# A nanobody against a Gemmatimonadota arylesterase

An arginine stands out at this site on the Gemmatimonadota arylesterase, a long, positively charged side chain flanked by leucines and glycine-rich loops. The binder is a nanobody of 121 residues. All structures and binding effects described here are inferred by computation, not observed.

Target sequence: MRQMLKGMSLLVAVSACGQAAQTDSRAAGETRASTDAAAPAPGSDRTILFIGTSLTAGLGLEPEQSYPALIQERINSAELSYRVVNAGVSGETSAGALGRLAWLLRQPMDIVVIETGANDGLRALSVNTMRANIDSIITRVKKAHPAARIVLVGMEAPTNLGVRYTGRFREVYPDLAEEHDVTLVPFLLDGVAAQPALNQGDGVHPNEAGARILADNVWKVLRPLLR

Starting nanobody: QVQLQESGGGLVQAGGSLRLSCTYSGQISSFFIMGWFRQAPGKERETVATIESYDGSTQYADAVKGRFTISRDNAKDTVYLEMNSLKPEDTAVYYCASSGFDPDLGLIINWGQGTQVTVSS

Computed backbone of the complex, before any changes:
């Protein structure tokens, strides 16, 4: 029994209808030391860690409706032995993702899906700083888990920040993917962005139908990496 | 469609304080990010502080951390920037901005007119 979390007691005090707490991540790092010489089947212990924003966390959706959970369903249907870990954090910038990375690196990761930068764009933050943060995330993952495969998930900035800002923002992802020789999802929200039927009432967070398309956009890149 | 009106700028001595206000209207989506940005002469506009509508989470530039505070009053549709321990390098035009969904344009940022802050030594 590793550590019980104080966060459980804070989630119990609900007395009125309405305000949903954030979805609790099902992070489960369980390690067995055994004298059994038989190697487990490849992939039975393998982990796909999703580091991301509200888009990864599935803000406004049930946990099983998030695109990482939908990917877990596809893994199960394909009879593959991977466990999806959803480490999405709503509102998180690239600096935030980098800031918590040391903690995230303490768990297994055979594949890491990095989805960050959307909140940097929404805040018109420096593209150079965002690039440096994502570069550092990739470098630190490679150092801590040299056998891990990395998938970088592309994003776009708000359209009226001008072609220089939006162009530089968009180019961060393919440039870093090439520089680090990592796999790229070109644009997470492809086929979903700016489509009211695929987003919740706020116009920016995918609904259930939109989340299925996010899962498709990631799956077509992720599936060839799975054994 | 979002309209933004800044106030509270002016001349202040180093070490002094100012409070900027930005009243916003026309925000339809429940999700938006309000922010303060600044532009010094000959420099690019930079993000100073932001606050998110859903959970009130904030972000600050390193240069202002511990000295500036962004806050939002939902009842008045107003965002504030409390600026303390002001330095000459804080001299700039300060802009309020709103990032959010527009039904016609998608995700955009709307900018205010700006208010001058001048910090003398």
């Amino acid at each position: 029994m590793r550590q019980m979390l104080k966060g459980m007691s804070l989630l119990v005090a609900v007395s009125a209808c309405g305000q949903a707490a954030q979805t609790d991540s099902r992070a489960a790092g369980e390690t067995r030391a055994s004298t059994d010489a038989a190697a487990p089947a490849p992939g039975s212990d393998r982990t796909i860690l999703f580091i991301g924003t509200s888009l990864t966390a599935g803000l406004g959706l049930e946990p099983e409706q998030s695109y990482p959970a939908l990917i877990q369903e596809r893994i199960n249907s394909a009879e593959l032995s991977y466990r999806v870990v959803n480490a999405g954090v709503s509102g998180e910038t690239s600096a935030g993702a980098l800031g918590r990375l040391a903690w995230l690196l303490r768990q297994p990761m055979d594949i890491v899906v990095i989805e960050t930068g959307a909140n940097d764009g929404l805040r018109a933050l420096s593209v150079n700083t965002m690039r440096a943060n994502i570069d550092s995330i990739i470098t630190r993952v490679k150092k801590a888990h040299p056998a891990a495969r990395i998938v970088l998930v592309g994003m776009e900035a708000p359209t009226n920040l001008g072609v220089r800002y939006t162009g530089r923002f968009r180019e961060v992802y393919p440039d870093l993917a090439e520089e680090h020789d990592v796999t790229l999802v070109p644009f997470l929200l492809d086929g979903v962005a700016a489509q009211p039927a695929l987003n919740q009432g706020d116009g920016v967070h995918p609904n259930e139908a939109g989340a299925r398309i996010l899962a498709d956009n990631v799956w077509k890149v992720l599936r060839p990496l799975l054994r | 469609q979002v309209q933004l009106q800044e106030s509270g700028g002016g001349l202040v001595q180093a070490g002094g304080s100012l409070r900027l206000s930005c009243t916003y209207s026309g925000q339809i989506s429940s999700f938006f990010i309000m922010g303060w940005f600044r532009q010094a002469p000959g420099k690019e506009r930079e993000t100073v502080a932001t606050i998110e509508s859903y959970d009130g989470s904030t972000q600050y530039a390193d240069a202002v951390k511990g000295r500036f505070t962004i806050s939002r009053d939902n009842a008045k549709d107003t965002v504030y920037l409390e600026m303390n321990s002001l330095k000459p390098e804080d001299t700039a035009v300060y802009y309020c901005a709103s990032s959010g969904f527009d039904p016609d344009l998608g995700l955009i940022i709307n900018w205010g007119q700006g208010t001058q802050v001048t910090v003398s030594s």

Numbering is sequential along each chain and follows no antibody scheme. That arginine is the target's Arg123, initially surrounded by the binder's Ile33, Phe37, Thr47, Thr50 and Gln59. The binder's CDR1 and CDR2 loops approach target Asp202, while CDR3 follows the target from Pro158 to Leu161. Each round mutates the running best, beginning with the starting nanobody.

## CDR2 and its neighbours

Round 1 puts valine in place of the binder's Glu52, in CDR2. This variant should bind far less tightly than the running best. The glutamate only grazes target Gly91 and Arg123, but valine makes no lasting contact at all, and binder Ser29 and Phe31 lose their hold on target Asp202. A short, branched side chain probably cannot span the gap.

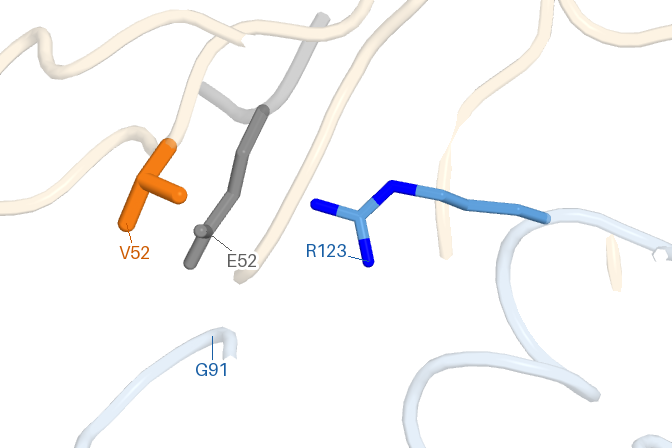
Valine (orange) in place of binder Glu52 (gray), with target Gly91 and Arg123 (blue). These views use one predicted model apiece and draw its polar contacts as dashes; some don't hold up in repeat predictions, and the text doesn't count them.

Round 2 combines arginine in place of binder Tyr54 with phenylalanine in place of Ser99, in CDR3. The binder is expected to bind far less tightly, and no reliable complex emerges. Tyr54 had rested on target Leu59 and hydrogen-bonded to Asp202, while Ser99 bonded to the backbone of target Leu122. Losing the ring or crowding the serine's position could each be responsible.

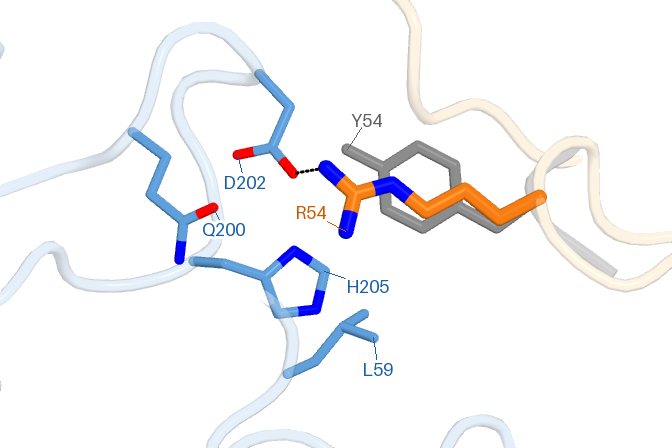
Arginine in place of binder Tyr54, with target Leu59, Asp202 and His205.

Round 3 brings asparagine in place of binder Glu52 and leucine in place of Phe101, in CDR3. The prediction is that the pair greatly weakens binding. The model cannot place this binder with confidence. Both side chains shrink, including the one that covered target Gly203, and their effects cannot be separated.

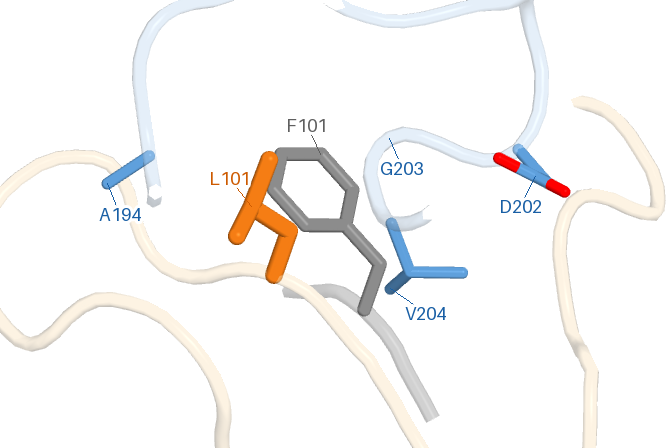
Leucine in place of binder Phe101, with target Ala194, Asp202, Gly203 and Val204.

Round 4 places phenylalanine in place of binder Glu52. The variant should bind more tightly and becomes the running best. The ring lies against target Ser90 and Gly91, where glutamate had only a slight touch. Glycine leaves its backbone exposed, which plausibly suits a flat, nonpolar partner. Binder Phe31 also shifts from target Leu122 and Asp202 toward Leu59 and Gly60.

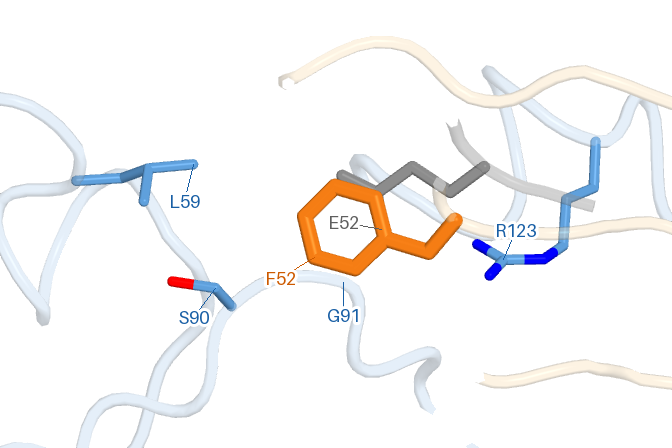
Phenylalanine in place of binder Glu52, with target Leu59, Ser90, Gly91 and Arg123.

Round 5 pairs aspartate in place of binder Phe52 with leucine in place of Ile108, in CDR3. With these, binding is expected to be much weaker, and the binder finds no dependable position. Aspartate removes the ring from target Ser90 and Gly91, but the side chain beside target Asn160 changes too, so neither mutation can be blamed alone.

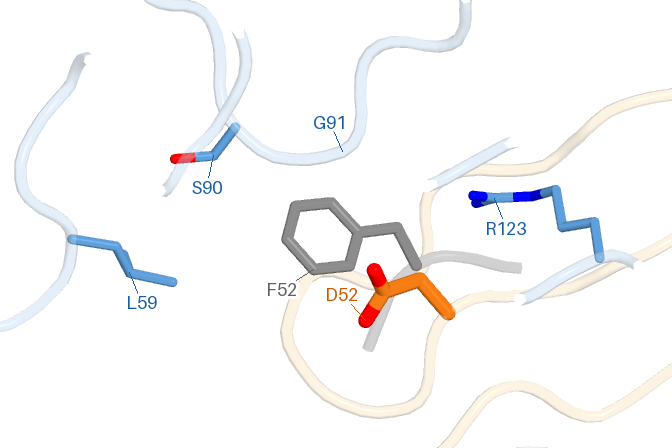
Aspartate in place of binder Phe52, with target Leu59, Ser90, Gly91 and Arg123.

## CDR1 and the CDR3 edge

Round 6 tests isoleucine in place of binder Phe31, in CDR1. The mutation is predicted to weaken binding greatly. Phenylalanine reaches target Leu59, Gly60 and His205, whereas isoleucine keeps no steady partner, and binder Ser29 lets go of target Asp202. In this version of the loop, the ring appears to act as an anchor.

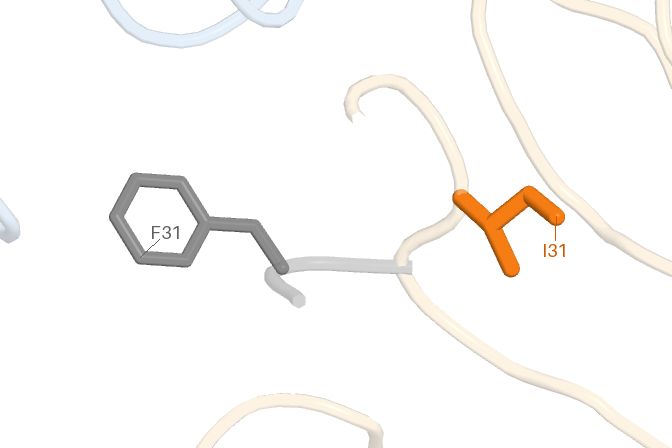
Isoleucine in place of binder Phe31, with the old binder laid onto the new pose and no target residue near enough to draw.

Round 7 isolates leucine in place of binder Ile108. This variant should bind far less tightly than the running best. Both isomers touch target Asn160, so local contacts do not explain the drop. Farther away, binder Ser29 loses its hydrogen bond to target Asp202. Isoleucine, which branches next to the backbone, may help hold CDR3 in an extended shape.

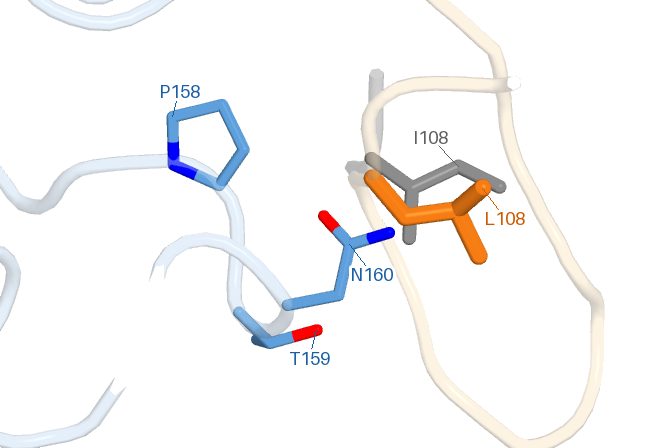
Leucine in place of binder Ile108, with target Pro158, Thr159 and Asn160.

Round 8 introduces isoleucine in place of binder Phe32, in CDR1. The binder is expected to bind more tightly, and the mutation is kept. Phenylalanine touches target Asp202 and Val204, and isoleucine adds Leu122 and His205, suggesting that a compact hydrophobic group seats better here. Binder Tyr54 and Ser99 regain their hydrogen bonds to target Asp202 and the Leu122 backbone, respectively, while Phe31 withdraws from the target.

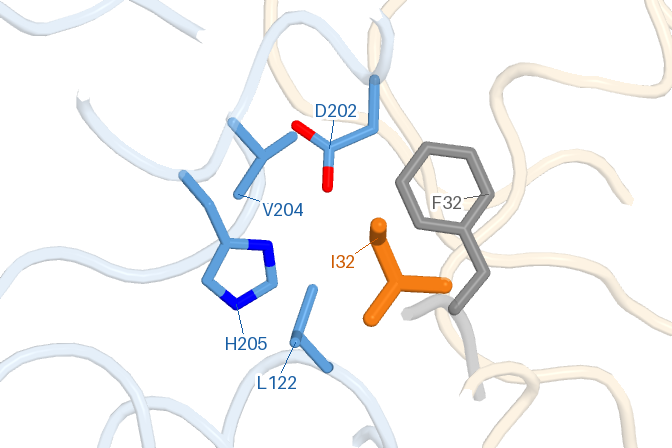
Isoleucine in place of binder Phe32, with target Leu122, Asp202, Val204 and His205.

Round 9 combines isoleucine in place of binder Phe31 with leucine in place of Ile33. The prediction is stronger binding, and both are carried forward. Position 31 now has no stable contact with either side chain, which may be why the mutation from round 6 is tolerated. Leu33 meets target Leu122 and Arg123, just as isoleucine did. The contacts do not reveal which mutation supplies the gain.

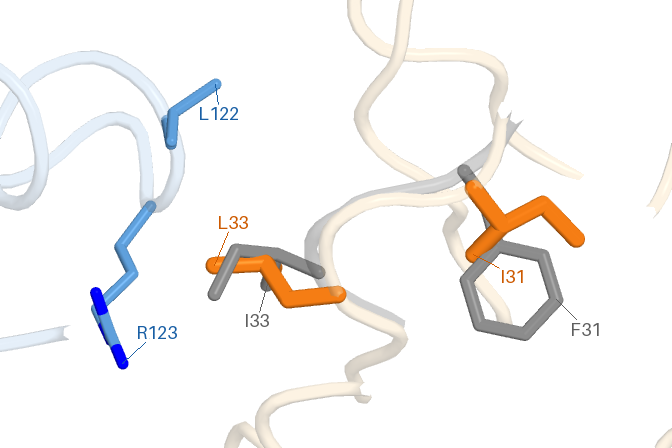
Leucine in place of binder Ile33 and isoleucine in place of Phe31, with target Leu122 and Arg123.

## Around the arginine and the aspartate loop

Round 10 puts asparagine in place of binder Thr50, in CDR2, and leucine in place of Phe101. The variant should bind far less tightly than the running best. Asparagine preserves the hydrogen bond to target Arg123, but binder Thr47 loses its bond to that residue's backbone. Leucine still touches target Gly203 yet no longer reaches Ala194. Either mutation could loosen the fit.

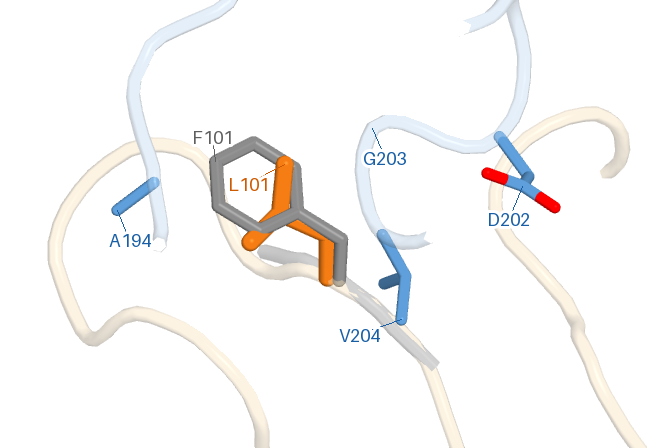
Leucine in place of binder Phe101, with target Ala194, Asp202, Gly203 and Val204.

Round 11 uses tyrosine in place of binder Phe52 and tryptophan in place of Tyr54. With both, the binder is expected to bind less tightly. Tyr52 leaves target Ser90 and Gly91 and merely brushes other residues. Trp54 keeps target Leu59 but gives up His205 and the hydrogen bond to Asp202. Together, the larger rings seem to fit poorly.

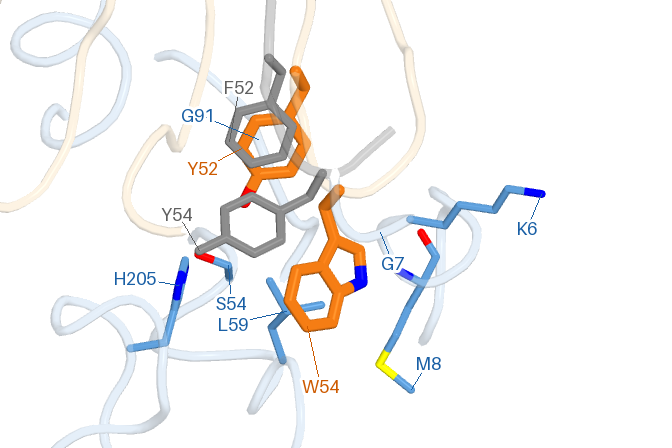
Tryptophan in place of binder Tyr54 and tyrosine in place of Phe52, with target residues including Leu59, Gly91 and His205.

Round 12 brings asparagine in place of binder Ile32 and leucine in place of Asp55, in CDR2. The pair is predicted to weaken binding sharply, and no trustworthy arrangement results. Asp55 had no regular partner, whereas Ile32 sat against target Asp202, Val204 and His205. A polar amide in that spot is the likelier cause, though it is not tested alone.

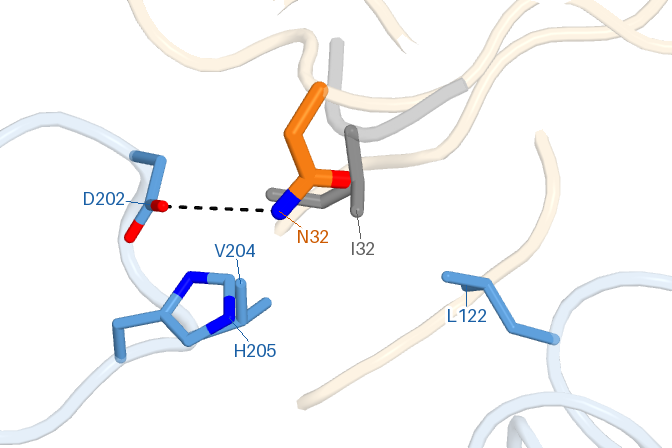
Asparagine in place of binder Ile32, with target Leu122, Asp202, Val204 and His205.

Round 13 sets glutamate in place of binder Phe52 and alanine in place of Ser99. This variant should bind about as well as the running best, which is retained. Glutamate trades the ring's packing for a salt bridge with target Arg123, which it only grazed in the starting design. Alanine loses the hydrogen bond to target Leu122. The new charge pairing may offset these losses.

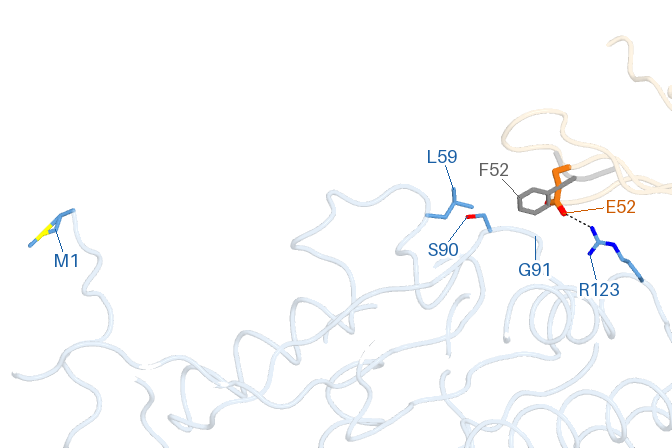
Glutamate in place of binder Phe52, with target Leu59, Ser90, Gly91 and Arg123.

## The rim of the interface

Round 14 places phenylalanine in place of binder Asp55. With it, the binder is expected to bind less tightly. The ring reaches target Leu59 and Ser90, where aspartate made no steady contact, so the added contacts do not account for the result. Aspartate may instead support the turn of CDR2.

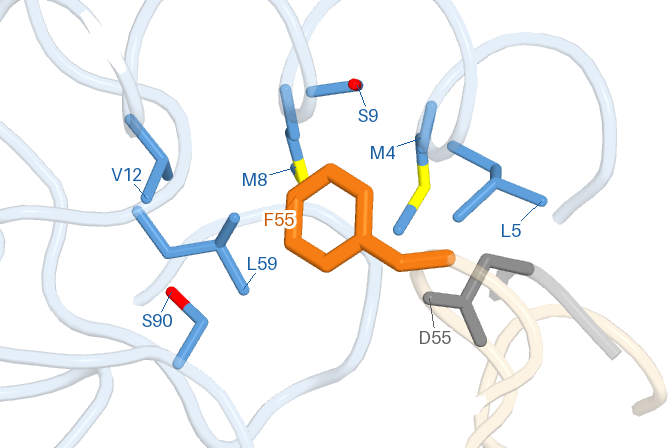
Phenylalanine in place of binder Asp55, with target residues including Leu59 and Ser90.

Round 15 tests alanine in place of binder Ser29, in CDR1. The prediction is that binding stays about the same, and the mutation is not kept. Serine by now only skims target Gly201 and Asp202, and alanine still skims Asp202, so the hydroxyl appears dispensable in this background.

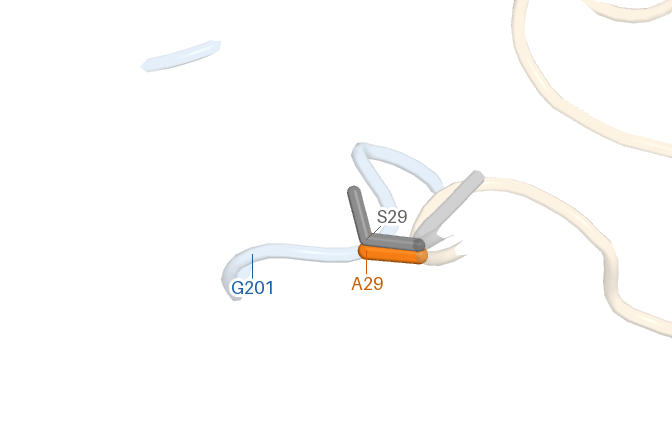
Alanine in place of binder Ser29, with target Gly201.

## What the site favors

The best design is that of round 9, carrying Ile31, Ile32, Leu33 and Phe52. It is predicted to bind far more tightly than the starting nanobody, through a confidently modelled interface.

Final nanobody: QVQLQESGGGLVQAGGSLRLSCTYSGQISSIILMGWFRQAPGKERETVATIFSYDGSTQYADAVKGRFTISRDNAKDTVYLEMNSLKPEDTAVYYCASSGFDPDLGLIINWGQGTQVTVSS

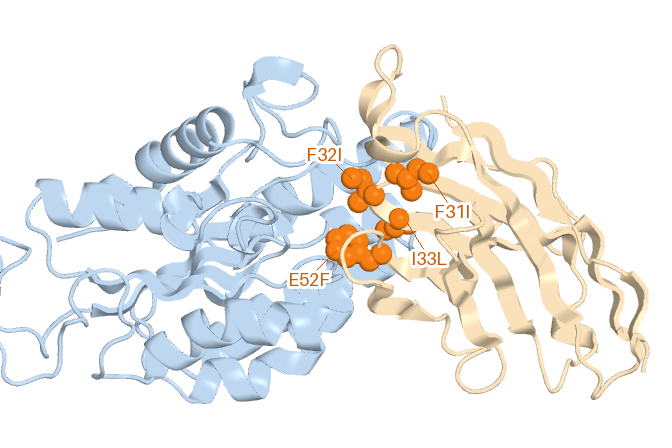
The final complex, with the target pale blue, the binder pale orange and side chains that differ from the start as orange spheres.

The predictions favor enclosing target Leu122 and Arg123 with hydrophobic side chains, the binder's Leu33 and Phe37, and small hydrogen-bonding ones, Thr47, Thr50 and Ser99. They favor a compact hydrophobic residue at binder position 32, against target Val204 and His205, and phenylalanine at 52, over target Ser90 and Gly91. Glutamate at 52 is a comparable alternative when paired with Ala99.

The favored design also keeps binder Tyr54 bonded to target Asp202 and Phe101 across target Ala194 and Gly203. Its CDR3 forms backbone hydrogen bonds to target Thr159 and Asn160, with binder Leu107 and Ile109 covering target Pro158.

The predictions argue against valine at binder position 52, leucine at 108 and phenylalanine at 55, and against replacing Phe31 with isoleucine while its ring still touches the target. Less certainly, because these mutations appear only in pairs, they disfavor short polar residues at 32 or 52, leucine at 101 and larger side chains at 54 or 99.